The target is a toxin of the PemK/MazF family, part of a type II toxin-antitoxin system in a Campylobacteraceae bacterium. The nanobody's site on it combines strands and loops with a bit of helix, and mixes hydrophobic side chains with basic ones. All structures and outcomes here come from a prediction model rather than measurement, so real binding may differ.

Target sequence: MKRIEQGDIYLVNFGRKYNSEIGKIRPAVIVQHDMLNRTLPHVRYKGVLVVPLTTDDVITEYKITVSKRENLHKDSFIIANWICTIDYTHILFEKGRLTKLRAQEIEELKKRICALM

Starting nanobody: QVQLVETGGGSVQAGDSLTLSCAASERIAYFKVLGWYRQVPGKEREPVAALEVYDDKTNYADSVEGRFTISRDNAKNTMYLRMSSLKPEDTAVYYCAAIDIASFSSNPDYWGQGTQVTVSS

Co-folded model of the target and the binder:
Amino acid sequence: MKRIEQGDIYLVNFGRKYNSEIGKIRPAVIVQHDMLNRTLPHVRYKGVLVVPLTTDDVITEYKITVSKRENLHKDSFIIANWICTIDYTHILFEKGRLTKLRAQEIEELKKRICALM
Amino acid sequence: QVQLVETGGGSVQAGDSLTLSCAASERIAYFKVLGWYRQVPGKEREPVAALEVYDDKTNYADSVEGRFTISRDNAKNTMYLRMSSLKPEDTAVYYCAAIDIASFSSNPDYWGQGTQVTVSS
């Protein structure tokens, strides 16, 4: 079973969630705590909490900018309230990990997620 | 910045083949969709071919299906449009294009400057 860590960015198959062919496969960041990631081999339902990336510069207080870097050719955004659960098997591991958030970006993302509640 | 540069355009006769190349300044494996468009003066730019990078699924305009093939070579950082059985109606400026890996839109984020293809009777 492939190991995942908080802040990892993978391609994820979201199926019909966004009602658009272009939205089916997209990069997403693993946001759940690594204690949850370590338990995945031992649980029946392997739900993983993620937030998709978008190049759409939405105006919101819940946005984190992810500057371009290896495998992301353009500045992207994480919109914290787009958080959702996907099944572990929908992560496209064969395409490899695209990149990982920096520690500072992870901390900022956690603040924005907490601010939703 | 992502740059796309087309080469391989030119003048040919009906029935000939021609291959267009598009070199990318960034890793071609990390776009969402690669595509070719064409434009005849006075008309809107129209899609010709598209390749979904994740699974290499291709789509073509009806007018070119069976004659044109889109492909890519990750090692050369290049996409291609192989055009065979060319017709005068294929005369246009051809543009390569790409959709960003994180885009929610089917509109390309990146465009080349175009290369002319002229097909004489």

Residues are numbered sequentially along each chain, not by an antibody scheme. Each round alters the parent, meaning the best design so far, and is compared with it. Changes are always in the nanobody.

Round 1 tries Tyr54→Gln in CDR2, with Asp100→Leu and Ser103→Asn in CDR3. Tyr54 rests against the target's Ile25, Leu92 and Lys95, Asp100 touches its Thr55, and Ser103 makes a backbone hydrogen bond with its Arg26. The set is predicted to weaken binding greatly. The model cannot place the variant reliably, so the cause is unclear, though glutamine would offer less hydrophobic surface than tyrosine.

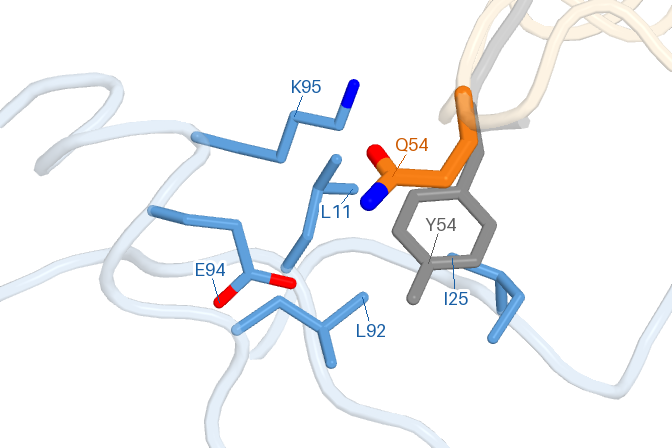
Tyr54→Gln overlaid on the parent's pose near target Ile25, Leu92 and Lys95, with the old side chain gray, the new one orange and the target's residues blue. Only one of the repeated predictions is pictured each time, with dashes for its possible hydrogen bonds; the discussion ignores those that don't recur across predictions.

Round 2 combines Tyr30→Leu and Lys32→Trp in CDR1 with Ile101→Asn in CDR3. On the target, Tyr30 meets Asn71, His73 and Leu98, Lys32 hydrogen-bonds to the backbone of Ile22 and Ile25, and Ile101 sits against Leu11, Pro27 and Leu98. The prediction is a strongly destabilized complex, with no dependable pose. Putting a polar amide on that hydrophobic patch is one plausible cause.

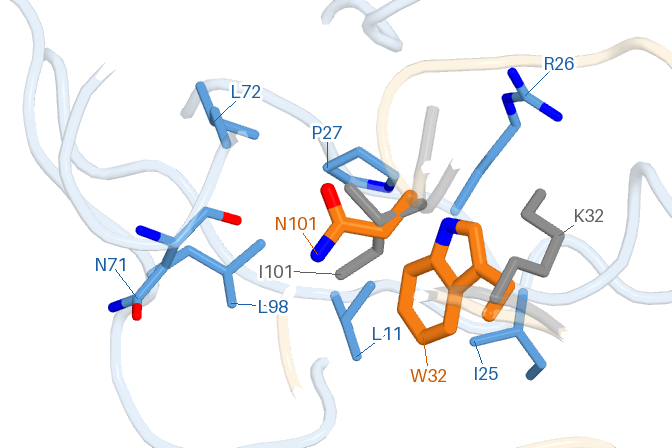
Lys32→Trp and Ile101→Asn overlaid on the parent's pose, with target Leu11, Ile25, Pro27 and Leu98.

Round 3 brings Val33→Ile, Ile101→Lys and Phe104→Leu. Val33 only grazes the target's Ile22, Ile101 covers the hydrophobic patch, and Phe104 lies among target Tyr18, Gly23, Arg26, Thr54 and Trp82. Predicted binding weakens sharply, and the placement is again uncertain. Burying lysine's charge at 101 could be costly.

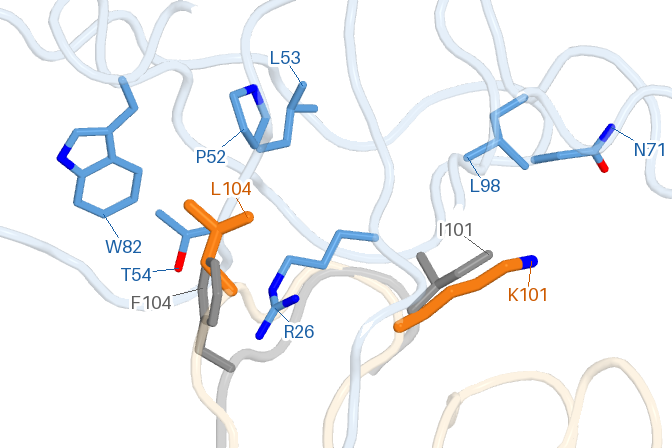
Phe104→Leu and Ile101→Lys, with target Arg26, Thr54, Trp82 and Leu98.

In round 4 the changes are Tyr54→Leu, Ile101→Tyr and Ser103→Tyr, at positions touching the target's Ile25, Leu11 and Arg26 respectively. They are predicted to destabilize the complex severely. No trustworthy pose emerges, but the bulky rings may crowd a closely fitted CDR3.

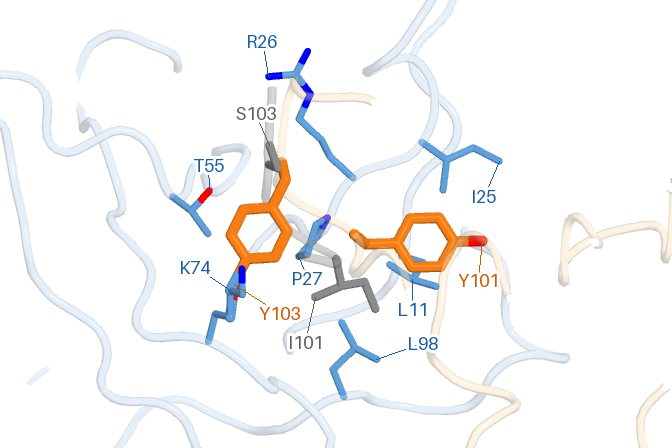
Ile101→Tyr and Ser103→Tyr, with target Leu11, Arg26, Pro27 and Thr55.

Round 5 makes Ala29→Glu, Tyr30→Leu and Phe104→Ser. Ala29 has no lasting contact, while the rings at 30 and 104 lie against the target around His73 and Arg26 respectively. This combination is predicted to strengthen binding and becomes the parent.

Glu29 forms a salt bridge with target Lys95, Leu30 still meets Asn71, His73 and Leu98, and Ser104 hydrogen-bonds to Arg26, Thr54 and Asp56. The nanobody's Arg27 also leaves target Glu70, Asn71 and His73 for the backbone of Lys95. The new charge pair and a small polar residue in polar surroundings could both help, though neither is tested alone.

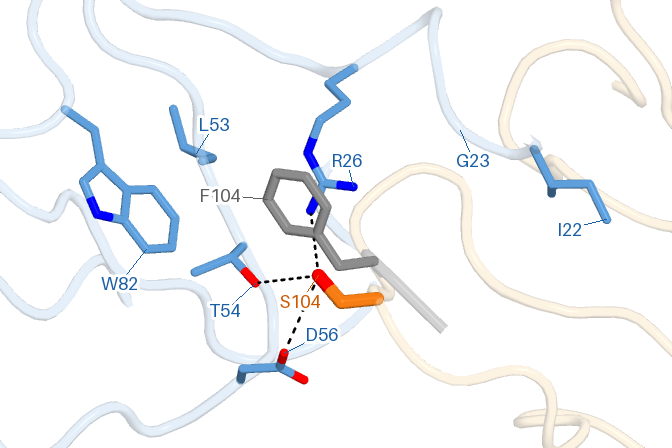
Phe104→Ser, with target Arg26, Thr54 and Asp56.

Round 6 tests Glu26→Asp and Leu30→Asp in CDR1. Glu26 hydrogen-bonds to the target's His73, and Leu30 lies beside Asn71, His73 and Leu98. A large loss of predicted stability follows, and the model settles on no pose. A carboxylate is probably a poor neighbor for Leu98.

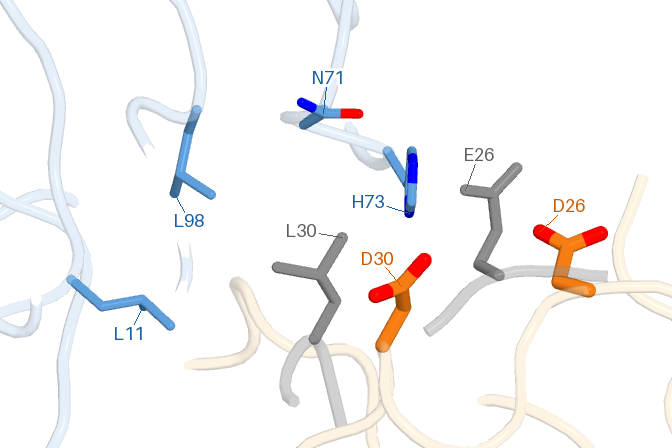
Leu30→Asp and Glu26→Asp, with target Asn71, His73 and Leu98.

Round 7 introduces Leu30→Phe, Glu52→Asp and Ser104→Phe. Leu30 adjoins target Leu98, Glu52 in CDR2 has no regular partner, and Ser104 bonds to target Arg26, Thr54 and Asp56. Binding is predicted to weaken. Phe30 keeps leucine's neighbors, while Phe104 regains its original contacts at the expense of serine's hydrogen bonds. CDR1 also loses some of its new contacts, so the rings may be undoing round 5's arrangement.

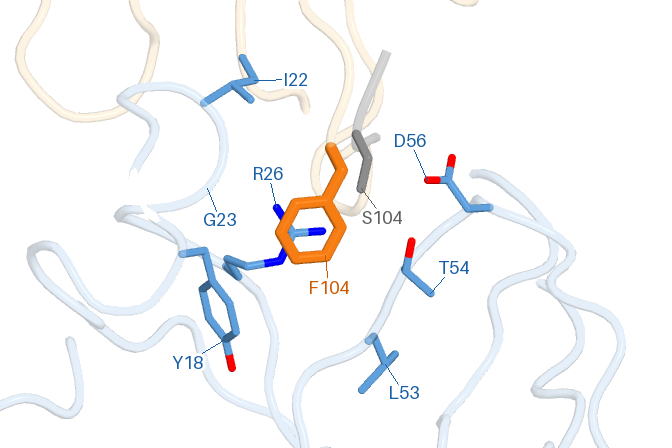
Ser104→Phe, with target Tyr18, Arg26, Thr54 and Asp56.

Round 8 pairs Ile28→Thr in CDR1 with Asp56→Gly in CDR2, where neither old residue steadily touches the target. The pair is predicted to stabilize the complex, and both changes carry forward. The new residues make no steady contact either, so the interface does not explain the gain. An effect on loop shape is possible.

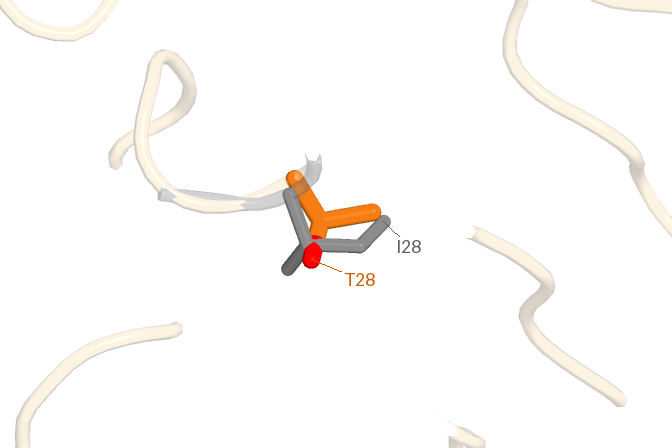
Ile28→Thr, with no target residue close enough to draw.

Round 9 tries Arg27→Tyr, Tyr54→Gly and Asp100→Gly. Arg27 bonds to the backbone of target Lys95, Tyr54 leans on Ile25, and Asp100 brushes Thr55, His73 and Lys74. The model predicts much weaker binding and gives no reliable pose. The glycines may both remove contact and loosen the loops.

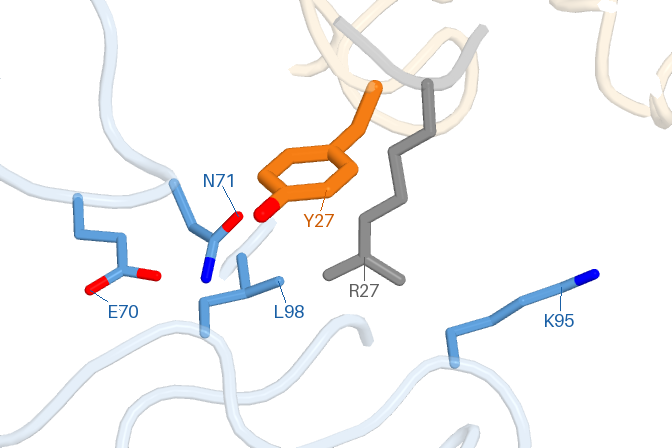
Arg27→Tyr overlaid on the parent's pose, with target Glu70, Asn71 and Lys95.

In round 10, Leu30→Phe accompanies Ile101→Val. Leu30 touches the target's Asn71, His73 and Leu98, and Ile101 now covers Leu11, Ile25 and Pro27. The complex is predicted to be far less stable. Phe30 reaches Leu11, but the shorter valine loses Ile25, and the nanobody's Ala102 slips off target Thr54. Even one carbon less at 101 may loosen the fit.

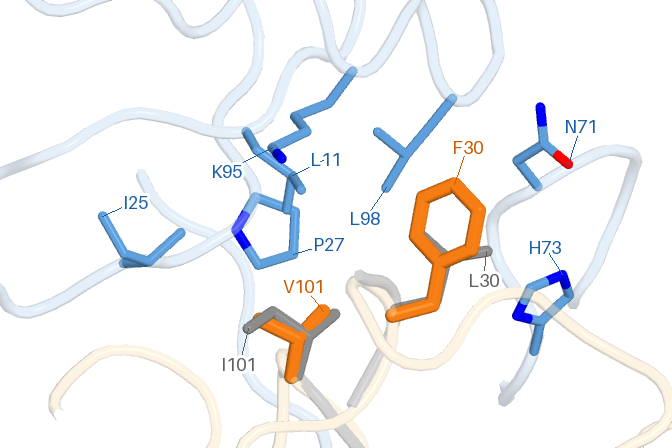
Leu30→Phe and Ile101→Val, with target Leu11, Ile25, Pro27 and Leu98.

Round 11 makes Tyr54→Phe, plus Ser106→Tyr and Tyr110→Glu in CDR3. The old residues respectively touch the target's Ile25, skim Ile22 and lie along Lys74. Together the changes are predicted to weaken binding substantially. Phe54 keeps Ile25, Tyr106 finds no partner, and Glu110 forms a salt bridge with Lys74. That bridge may not repay the lost ring, and the nanobody's Glu26 also loses its hydrogen bond to target His73.

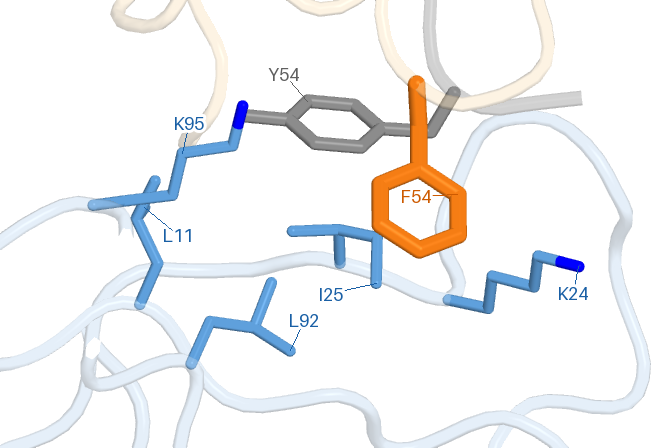
Tyr54→Phe, with target Ile25, Leu92 and Lys95.

Round 12 combines Lys32→Asp, Glu52→Arg and Tyr54→Phe. Lys32 touches target Ile22 and sits near the like-charged Arg26, Glu52 makes no steady contact, and Tyr54 meets Ile25. The prediction is a destabilized complex. Phe54 holds its contact and Arg52 gains none. Asp32 only grazes Arg26, so reversing the charge yields no salt bridge, while Ser104's hydrogen bond to that arginine disappears.

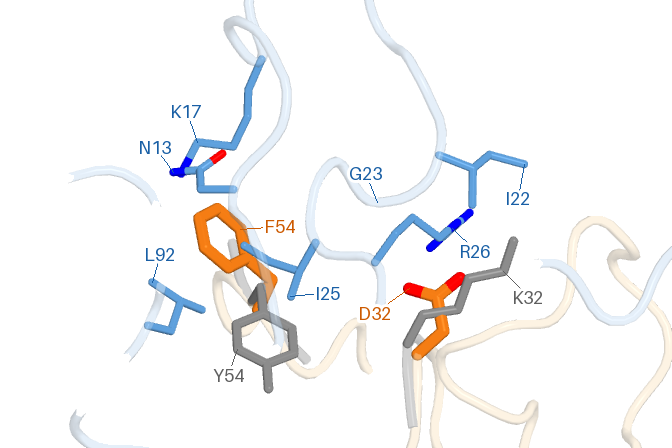
Tyr54→Phe and Lys32→Asp, with target Ile22, Ile25 and Arg26.

Round 13 puts Leu30→Phe with Lys32→Asp, replacing the residues beside target Leu98 and Ile22. Predicted binding weakens. Phe30 adds Leu11 and Asp32 hardly reaches Arg26, while in CDR3 Ala102 loses target Thr54 and Ser104 its bond to Arg26. These CDR1 changes may be nudging the neighboring loop.

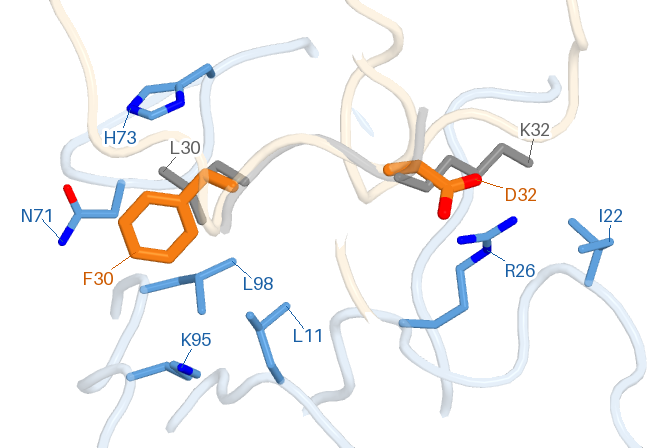
Leu30→Phe and Lys32→Asp, with target Leu11, Ile22, Arg26 and Leu98.

Round 14 tests Glu26→Thr and Lys32→Thr. Glu26 hydrogen-bonds to the target's His73, and Lys32 lies by Ile22 and Arg26. The variant is predicted to strengthen binding and takes over as parent.

Thr26 keeps the His73 bond, while Thr32 has no steady contact. Removing a positive charge near Arg26 may help, but the aspartate variants remove it too, so that is unlikely to be the whole story. Ser104 again loses its bond to Arg26, which suggests that bond is dispensable.

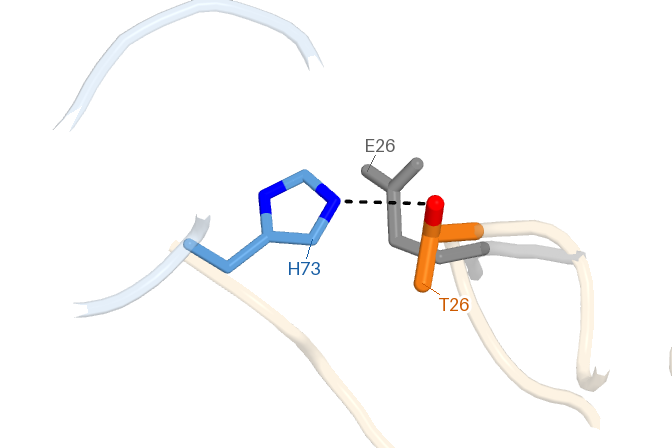
Glu26→Thr, with target His73.

Round 15 alters CDR3 with Ser103→Gly, Ser104→Pro and Tyr110→Val. The serines bond to the target's Arg26 and Thr54 respectively, and Tyr110 flanks Lys74. This is predicted to destabilize the complex heavily. Gly103 keeps only faint contact, Pro104 touches target Asp56 without serine's hydrogen bond, and Val110 falls short of Lys74. Glycine and proline may also reshape the loop.

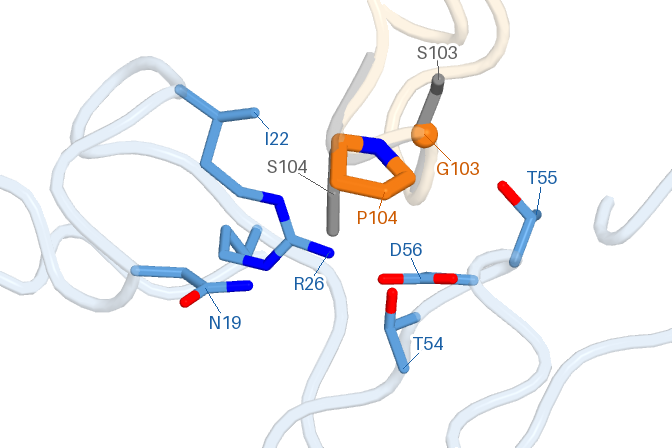
Ser104→Pro and Ser103→Gly, with target Arg26, Thr54 and Asp56.

Round 16 makes Tyr54→Glu and Asp109→Asn. Tyr54 rests on target Ile25, and Asp109 in CDR3 forms a salt bridge with Lys74. A steep fall in predicted binding results. Glu54 still touches Ile25 and gains a salt bridge with target Lys24, while Asn109 stays beside Lys74 without the charge pairing. The new bridge apparently cannot make up for losing the old one and the ring.

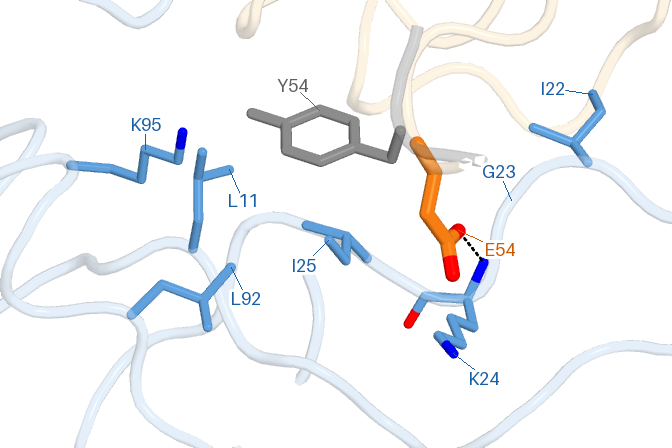
Tyr54→Glu, with target Lys24 and Ile25.

Round 17 tries Thr26→Glu and Leu30→Phe. Thr26 bonds to the target's His73, and Leu30 meets Asn71 and Leu98. The changes are predicted to destabilize the complex. Glu26 touches His73 without the hydrogen bond, a possible cost that Phe30's added contact with His73 does not seem to offset.

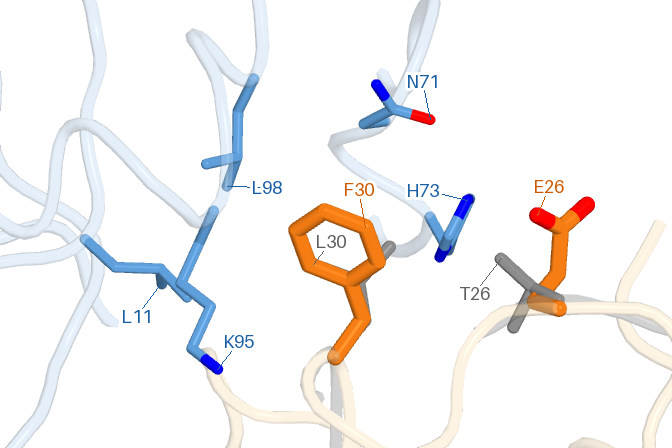
Leu30→Phe and Thr26→Glu, with target Asn71, His73 and Leu98.

The best design is the one from round 14, carrying Glu26→Thr, Ile28→Thr, Ala29→Glu, Tyr30→Leu, Lys32→Thr, Asp56→Gly and Phe104→Ser. It is predicted to bind far more strongly than the start, with a confidently modelled interface.

Final nanobody: QVQLVETGGGSVQAGDSLTLSCAASTRTELFTVLGWYRQVPGKEREPVAALEVYDGKTNYADSVEGRFTISRDNAKNTMYLRMSSLKPEDTAVYYCAAIDIASSSSNPDYWGQGTQVTVSS

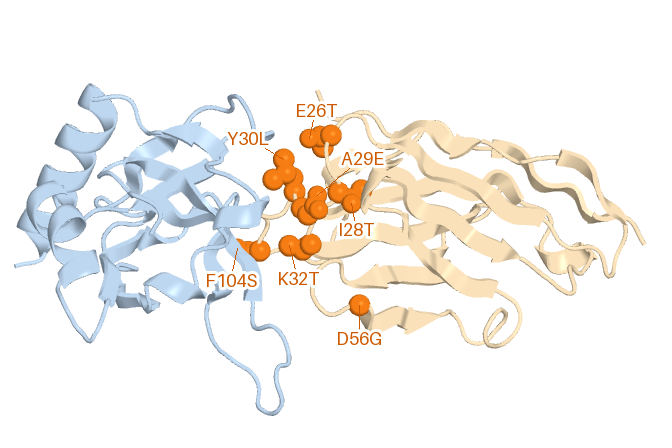
The final complex, with the target pale blue, the nanobody pale orange and side chains that differ from the start as orange spheres.

Every round changes several residues, so the lessons are inferences. In CDR3, the predictions favor isoleucine at 101 against the target's Leu11, Ile25 and Pro27, followed by small residues: Ala102 pairing backbones with Thr55, Ser103 bonding to Arg26 and Ser104 to Thr54. They also favor holding the target's Lys74 with an acid at 109 and tyrosine at 110.

In CDR1, the favored pattern is threonine at 26 bonding to the target's His73, Arg27 and Glu29 engaging its Lys95, leucine at 30 beside its Leu98, and a small neutral residue at 32. CDR2 contributes Tyr54 against target Ile25.

The predictions disfavor every variant that replaces Ile101, Ser103 or Tyr54, or that puts phenylalanine at 30 or aspartate at 30 or 32. They also argue against trading an aromatic contact for a salt bridge at 54 or 110.